# Designing a minibinder for ribosomal protein bS6

Target, small ribosomal subunit protein bS6 from Atribacterota: MNQYELGMVLRSTLNEEEVNQVVENVKSRITELGGECTETNVWGKRRLAHPINKQTEGIYVFLNFSLSPQSVKELVRTIQFIDSVLRHILVKDEKKKTAAKEKKPVETTEDTASPEPQPDGLEASDPESNDVQTPSE

Starting binder, 65 residues: SEEEAIERVERAGKEVVRENEGEKDYAVILRRIRRRLARLGFPSQYALFFFLDYLGASLEVVEEQ

Modelled complex:
Amino acid sequence: MNQYELGMVLRSTLNEEEVNQVVENVKSRITELGGECTETNVWGKRRLAHPINKQTEGIYVFLNFSLSPQSVKELVRTIQFIDSVLRHILVKDEKKKTAAKEKKPVETTEDTASPEPQPDGLEASDPESNDVQTPSE
Amino acid sequence: SEEEAIERVERAGKEVVRENEGEKDYAVILRRIRRRLARLGFPSQYALFFFLDYLGASLEVVEEQ
Repeated sequence: MNQYELGMVLRSTLNEEEVNQVVENVKSRITELGGECTETNVWGKRRLAHPINKQTEGIYVFLNFSLSPQSVKELVRTIQFIDSVLRHILVKDEKKKTAAKEKKPVETTEDTASPEPQPDGLEASDPESNDVQTPSE
Repeated sequence: SEEEAIERVERAGKEVVRENEGEKDYAVILRRIRRRLARLGFPSQYALFFFLDYLGASLEVVEEQ
């Protein structure tokens, strides 16, 4: 599995539901191909510095995901068939990011008994929520 | 702010494009944009944003040497 990042410019005429449908379509295809989408960033409508096929605005969407290199061409083909995607860019991430916490940070303490029974991973350093999820309030 | 970040990204990306005016390989240009923006502390999607927005092309840079 390699880590990839996909950027897409969607037609600015899509409403929020239609944008969400495109995003889910791509994420489902990634899962069908055995991959996993790890992050999604949907930006708002923005003016294009270079019009794309006479479109002067676009909606930007970015996905981070893992996928087998052998499946990348199929994903690209799927994206190319989505009429609302005006442009795409797909790049392979360098492996430096795999040092993120999703690595089995672990294993080191074989004692699974403690992967993190109570906290959701932390307090200050990881903000996905505020730090109230420390076991002690 | 997001708008200020985008303005900084566009400025830095245009500098890379200007520095590479003779380069015809978009993958080379993209790699240089990615490095410049990473050095400036931007999340990786900003290089992709700039490429899609300013260079107006699709690209797949997925092969590994």

The site is mostly a face of the target's beta sheet, including W43, Y60, F62 and the strand from R87 to K92. The binder lays helix 3 across this face, with helices 1 and 2 alongside, and pairs a short strand with the target's. All structures here are computed, so every effect on binding is a prediction rather than a measurement.

Each mutant is built on the running best and compared with it. Mutations always refer to binder residues.

## The helices and the loop after helix 3

Problem. L30, in helix 2, packs against target I89, while loop residue A57 only grazes target R87 and H88. What does L30->F/A57->E do?

Solution. It gives a predicted gain and becomes the running best. F30 reaches both I89 and V91 on the target, while E57 stays peripheral. Binder R34 trades its salt bridge to target D93 for a backbone contact with target K92. The larger ring plausibly covers the hydrophobic strand better, though neither mutation is tested alone.

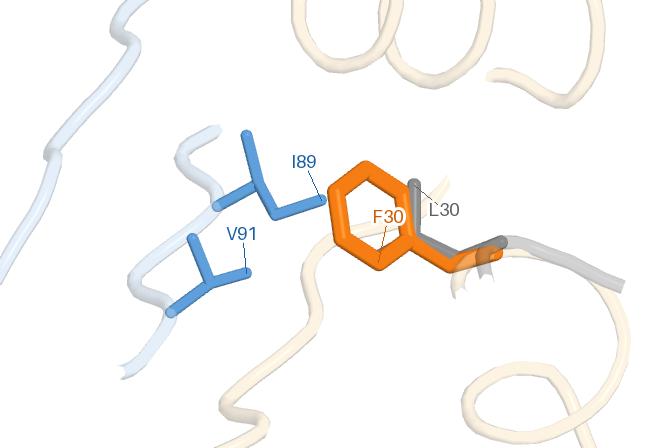
L30->F beside target I89 and V91, with the old side chain gray, the new one orange and target residues blue. Each close-up shows one of several predicted models, with close polar atoms joined by dashes; the text goes by what most predictions agree on, which may be fewer bonds.

Problem. Q45, in helix 3, packs against target W43 and F62 and hydrogen-bonds to W43 and, through its backbone, to E5. The backbone of loop residue G56 bonds to target R87. How does Q45->K/G56->D fare?

Solution. Predicted binding is about unchanged, and the running best stays. K45 loses the hydrogen bond to W43 but keeps the other contacts, and D56 replaces the backbone bond with a salt bridge to R87. These changes may offset each other, or each may matter little.

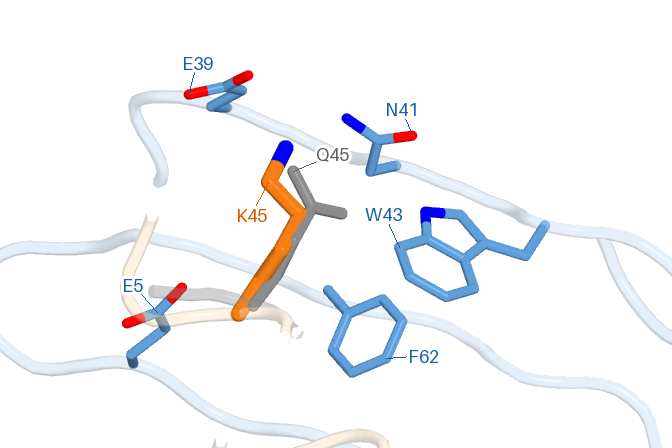
Q45->K with target E5, E39, N41, W43 and F62.

Problem. Y46, in helix 3, rests on target W43. Loop residue S58 lies against target H88 and hydrogen-bonds to its backbone. What follows from Y46->L/S58->P?

Solution. The result is a predicted loss, so the pair is dropped. L46 still meets W43, but P58 hardly reaches H88. Proline cannot donate a hydrogen bond, which is a likely cost, although losing the aromatic ring at 46 may contribute.

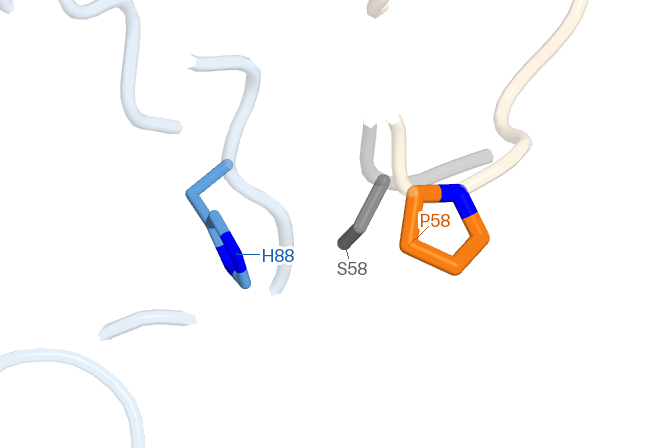
S58->P near target H88, with the old binder laid onto the new pose.

Problem. A5, in helix 1, has no steady target contact. D53, in helix 3, touches target A49 and hydrogen-bonds to its backbone and to target Y60. What is the effect of A5->R/D53->N?

Solution. A predicted gain makes this the running best. N53 keeps those hydrogen bonds, adds one to the backbone of target R47, and packs against target L48 and Y60. Unlike aspartate, asparagine can donate to backbone carbonyls, and it carries no charge to bury. That seems the likelier explanation, as R5 makes no steady contact, but an indirect benefit from arginine remains possible.

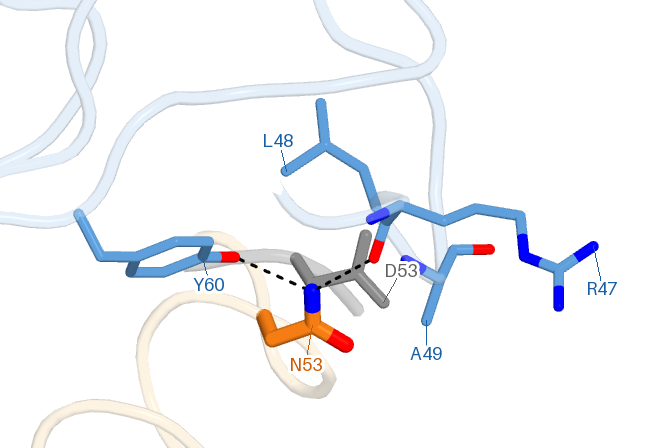
D53->N among target R47, L48, A49 and Y60.

Problem. S58 sits against target H88 and bonds to its backbone. What happens with S58->N alone?

Solution. The prediction hardly moves, and serine stays. N58 preserves the backbone bond, adds another to H88 and touches target R87. Either small polar residue appears adequate, and extra contacts need not improve a design.

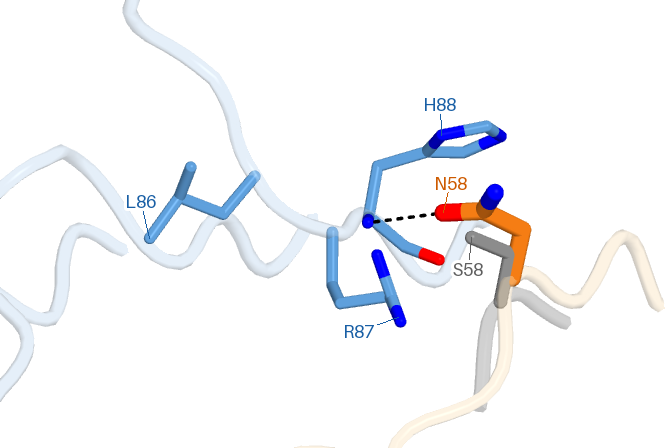
S58->N with target L86, R87 and H88.

Problem. S44, in helix 3, hydrogen-bonds to target E5, and E57 skims target R87 and H88. How does S44->A/E57->P compare?

Solution. It brings a predicted loss and is set aside. A44 has no hydroxyl to offer E5, P57 only brushes R87, and binder N53 loses its bond to target R47. The missing bonds, a loop constrained by proline, or both could be responsible.

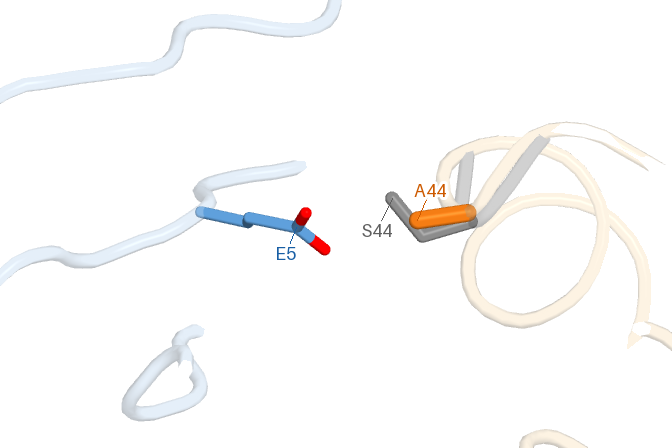
S44->A near target E5, with the old binder laid onto the new pose.

## The strand and the helices beside it

Problem. V62, just past the binder's strand, packs against target Y4, V72 and L90. What does V62->L change?

Solution. This single mutation yields a predicted gain and joins the running best. The pose shifts, and L62 keeps Y4 and V72 while leaving L90. Binder S58 gains a hydrogen bond to target H88, and binder E64 packs against target K92. The longer hydrophobic side chain may let this whole segment settle more favorably.

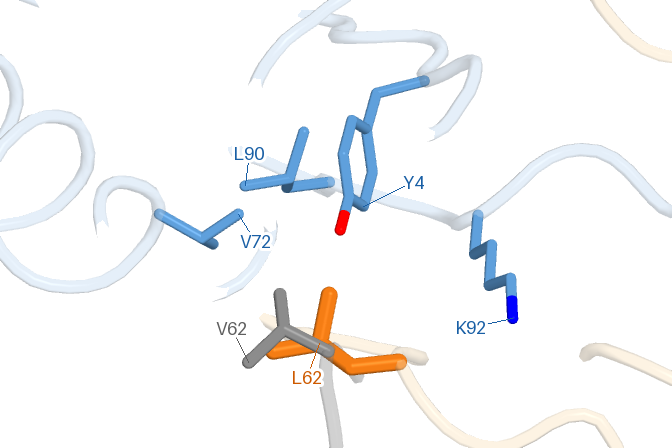
V62->L with target Y4, V72, L90 and K92.

Problem. V16, in helix 1, makes no steady target contact. L59, in the strand, pairs its backbone with target H88 and L90 and packs against target I89. What comes of V16->K/L59->Q?

Solution. A large predicted loss rules it out. Q59 keeps the backbone pairing but loses I89, and the pose shifts, costing contacts with target W43, R46 and R47. A polar amide probably suits this hydrophobic spot poorly. K16 stays off the target, but could disturb the binder's own packing.

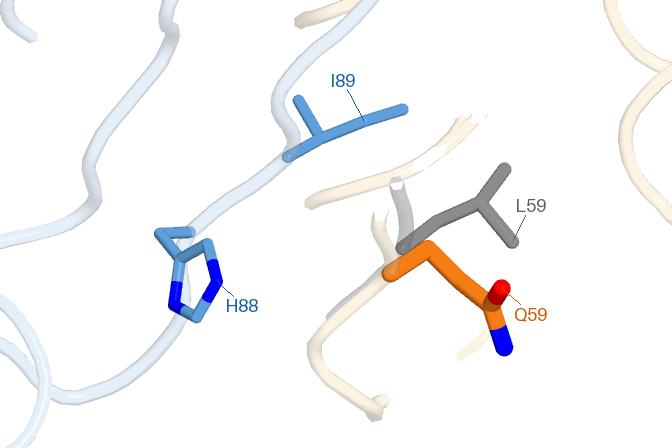
L59->Q beside target H88 and I89.

Problem. In helix 3, Y46 lies on target W43 and F51 on target I89. What does Y46->A/F51->H do?

Solution. The mutant shows a predicted loss and is not kept. A46 has no steady contact, while H51 still touches I89. The pose shifts, and binder I6 also leaves W43. Uncovering the tryptophan and placing a more polar ring against isoleucine are both plausible costs.

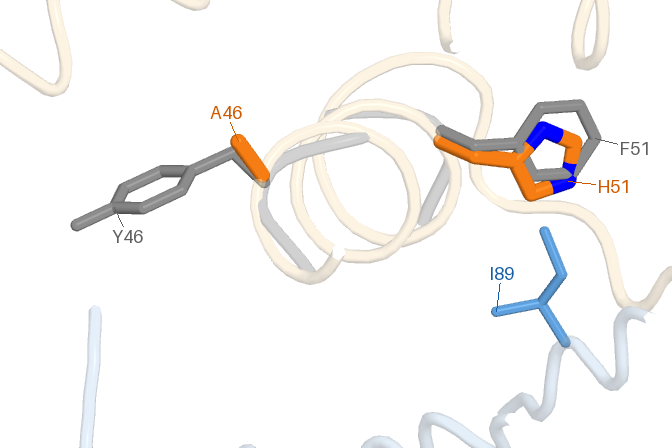
Y46->A/F51->H with target I89, the old binder laid onto the new pose.

Problem. E60, in the strand, packs against target V76 and hydrogen-bonds to target H88. How does E60->I fare?

Solution. Isoleucine causes a predicted loss, so glutamate stays. I60 retains V76 but cannot make the side-chain bond to H88. Binder S58 also loses a bond to H88, and binder E64 its salt bridge to target K92. This position seems to need a polar tip as well as a hydrocarbon stem.

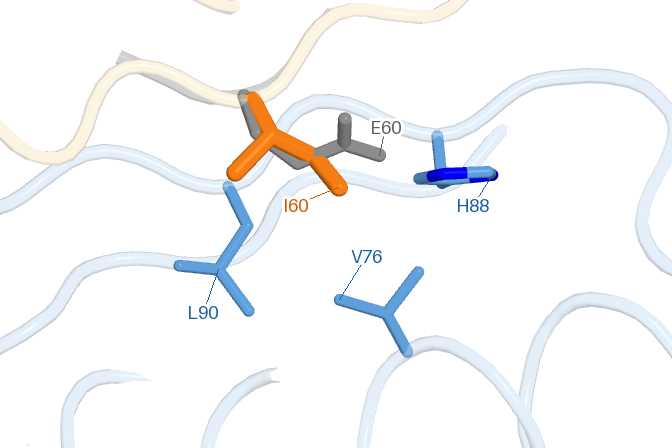
E60->I with target V76, H88 and L90.

Problem. Loop residue E21 has no steady target contact, and R34, in helix 2, now only grazes target V91 and K92. What follows from E21->S/R34->P?

Solution. The predicted loss is large, and the running best stands. Neither new residue holds a target contact, yet the pose shifts. Binder F30 leaves target V91, and binder N53 loses contacts with target R47 and Y60. Proline probably distorts helix 2, though the loop mutation may share the blame.

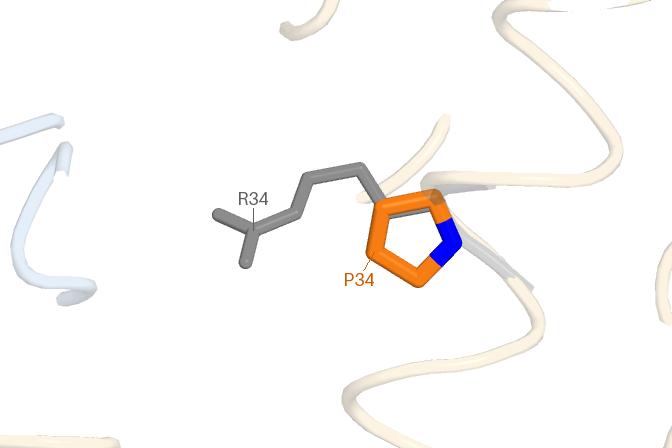
R34->P, with the old binder laid onto the new pose and no target residue close enough to draw.

Problem. R34 sits at the margin of the site, while F49, in helix 3, packs among target W43, R46, Y60 and F62. What is the effect of R34->K/F49->W?

Solution. This pair is discarded after a large predicted loss. K34 forms a salt bridge with target E5, but W49 keeps only W43 and Y60. The pose shifts, and binder N53 again loses contacts with target R47 and Y60. Tryptophan may be too bulky for this aromatic cluster, although its effect is not separated from the lysine's.

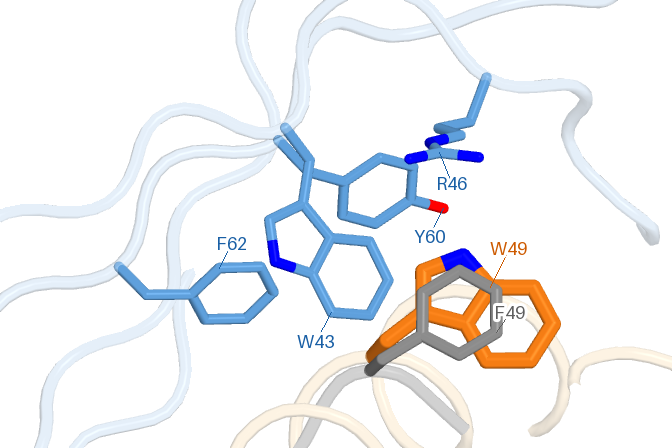
F49->W among target W43, R46, Y60 and F62.

## The strand and the binder's loops

Problem. L59 pairs its backbone with target H88 and L90, and V61 with target L90 and K92. Their side chains cover target I89 and V91, respectively. What does L59->N/V61->D do?

Solution. It produces a large predicted loss and goes no further. The pose shifts, and both positions lose their backbone pairing. N59 bonds to H88 in a different way, and D61 scarcely reaches target V76 and L90. Asparagine and aspartate are poor strand formers and poor partners for hydrophobic side chains, which likely explains the disruption.

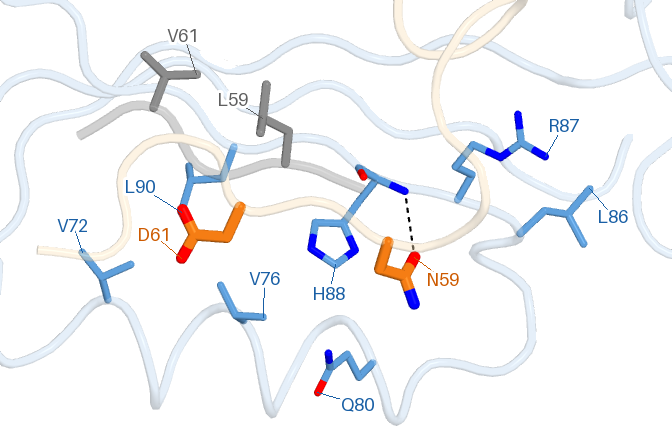
L59->N/V61->D with target V72, V76, Q80, L86, R87, H88 and L90, the old binder laid onto the new pose.

Problem. E57, in the loop before the strand, makes only glancing contact with target R87 and H88. How does E57->I compare?

Solution. The outcome is a predicted loss, and E57 is retained. I57 is just as peripheral, so its own contacts do not explain the result. Elsewhere, binder Q45 and S58 lose hydrogen bonds to target W43 and H88. Glutamate may suit an exposed loop near the positive R87 better than isoleucine does.

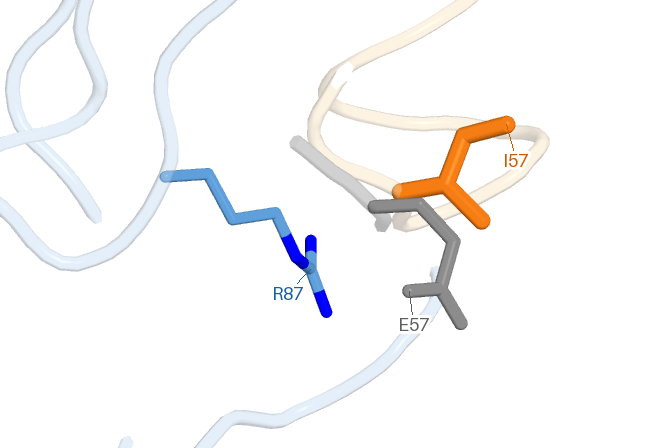
E57->I near target R87.

Problem. R32, in helix 2, has no steady target contact. E64, in the binder's tail, packs against target K92 and forms a salt bridge with it. What comes of R32->I/E64->G?

Solution. With a predicted loss, this mutant is also left behind. Neither new residue contacts the target steadily. Removing the charge pair with K92 is the most direct explanation, though I32 could affect the helix.

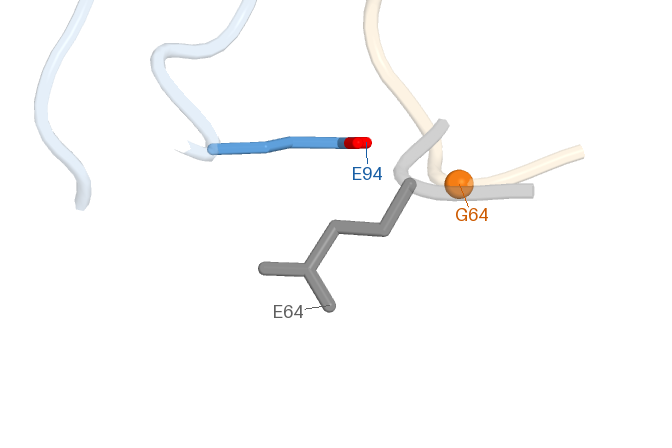
E64->G near target E94, with the old binder laid onto the new pose.

Problem. Loop residue G41 makes no steady target contact. V61 pairs with the backbone of target L90 and K92 and packs against target V91. What happens with G41->I/V61->M?

Solution. A large predicted loss leaves the running best in place. M61 preserves these contacts and adds target I89, so the local picture does not account for the outcome. I41 stays off the target, but helix 3 loses contacts with target W43, R46 and R47. The loop may need glycine's flexibility to position that helix, or methionine may crowd the interface.

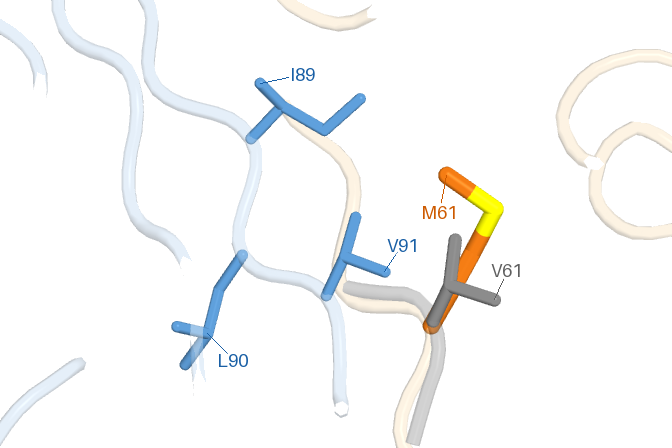
V61->M with target I89, L90 and V91.

## The whole interface

The best design overall carries A5->R/L30->F/D53->N/A57->E/V62->L. It shows a large predicted gain over the start, and its modeled interface is confident.

Final binder: SEEERIERVERAGKEVVRENEGEKDYAVIFRRIRRRLARLGFPSQYALFFFLNYLGESLEVLEEQ

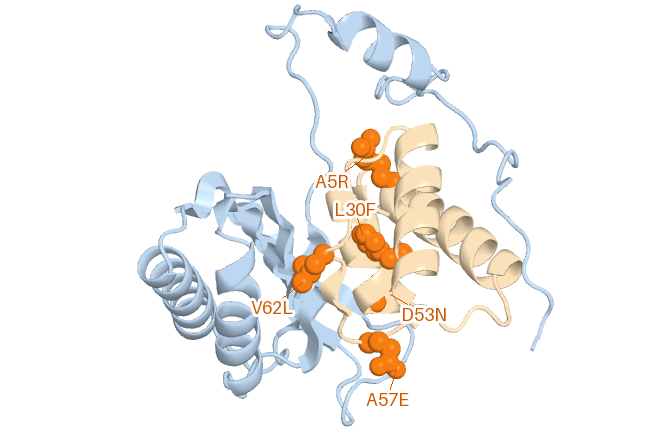
The final complex, with the target pale blue, the binder pale orange and side chains that differ from the start as orange spheres.

The predictions favor a binder that pairs a strand with target H88, L90 and K92 and covers target I89 and V91 with hydrophobic side chains, here F30, F51, L59 and V61. On helix 3, they favor Y46 and F49 against the target's aromatic patch. Binder L48 and L52 pack broadly on the sheet, though neither is varied. Beyond the strand, leucine is preferred to valine at binder position 62, against target Y4 and V72.

Around this core, the predictions favor matched polar groups on the binder: S44 for target E5, N53 for the backbone of target R47 and A49, serine or asparagine at 58 and glutamate at 60 for target H88, and E64 for target K92. Binder position 57 does better with glutamate than isoleucine.

They argue against polar residues at binder positions 59 and 61, proline in helix 2 or the loop before the strand, extra bulk at 49, and replacing G41 and V61 with larger residues. These warnings come from paired mutations, so they are less certain for any one position than the single-mutation results at 57, 58, 60 and 62.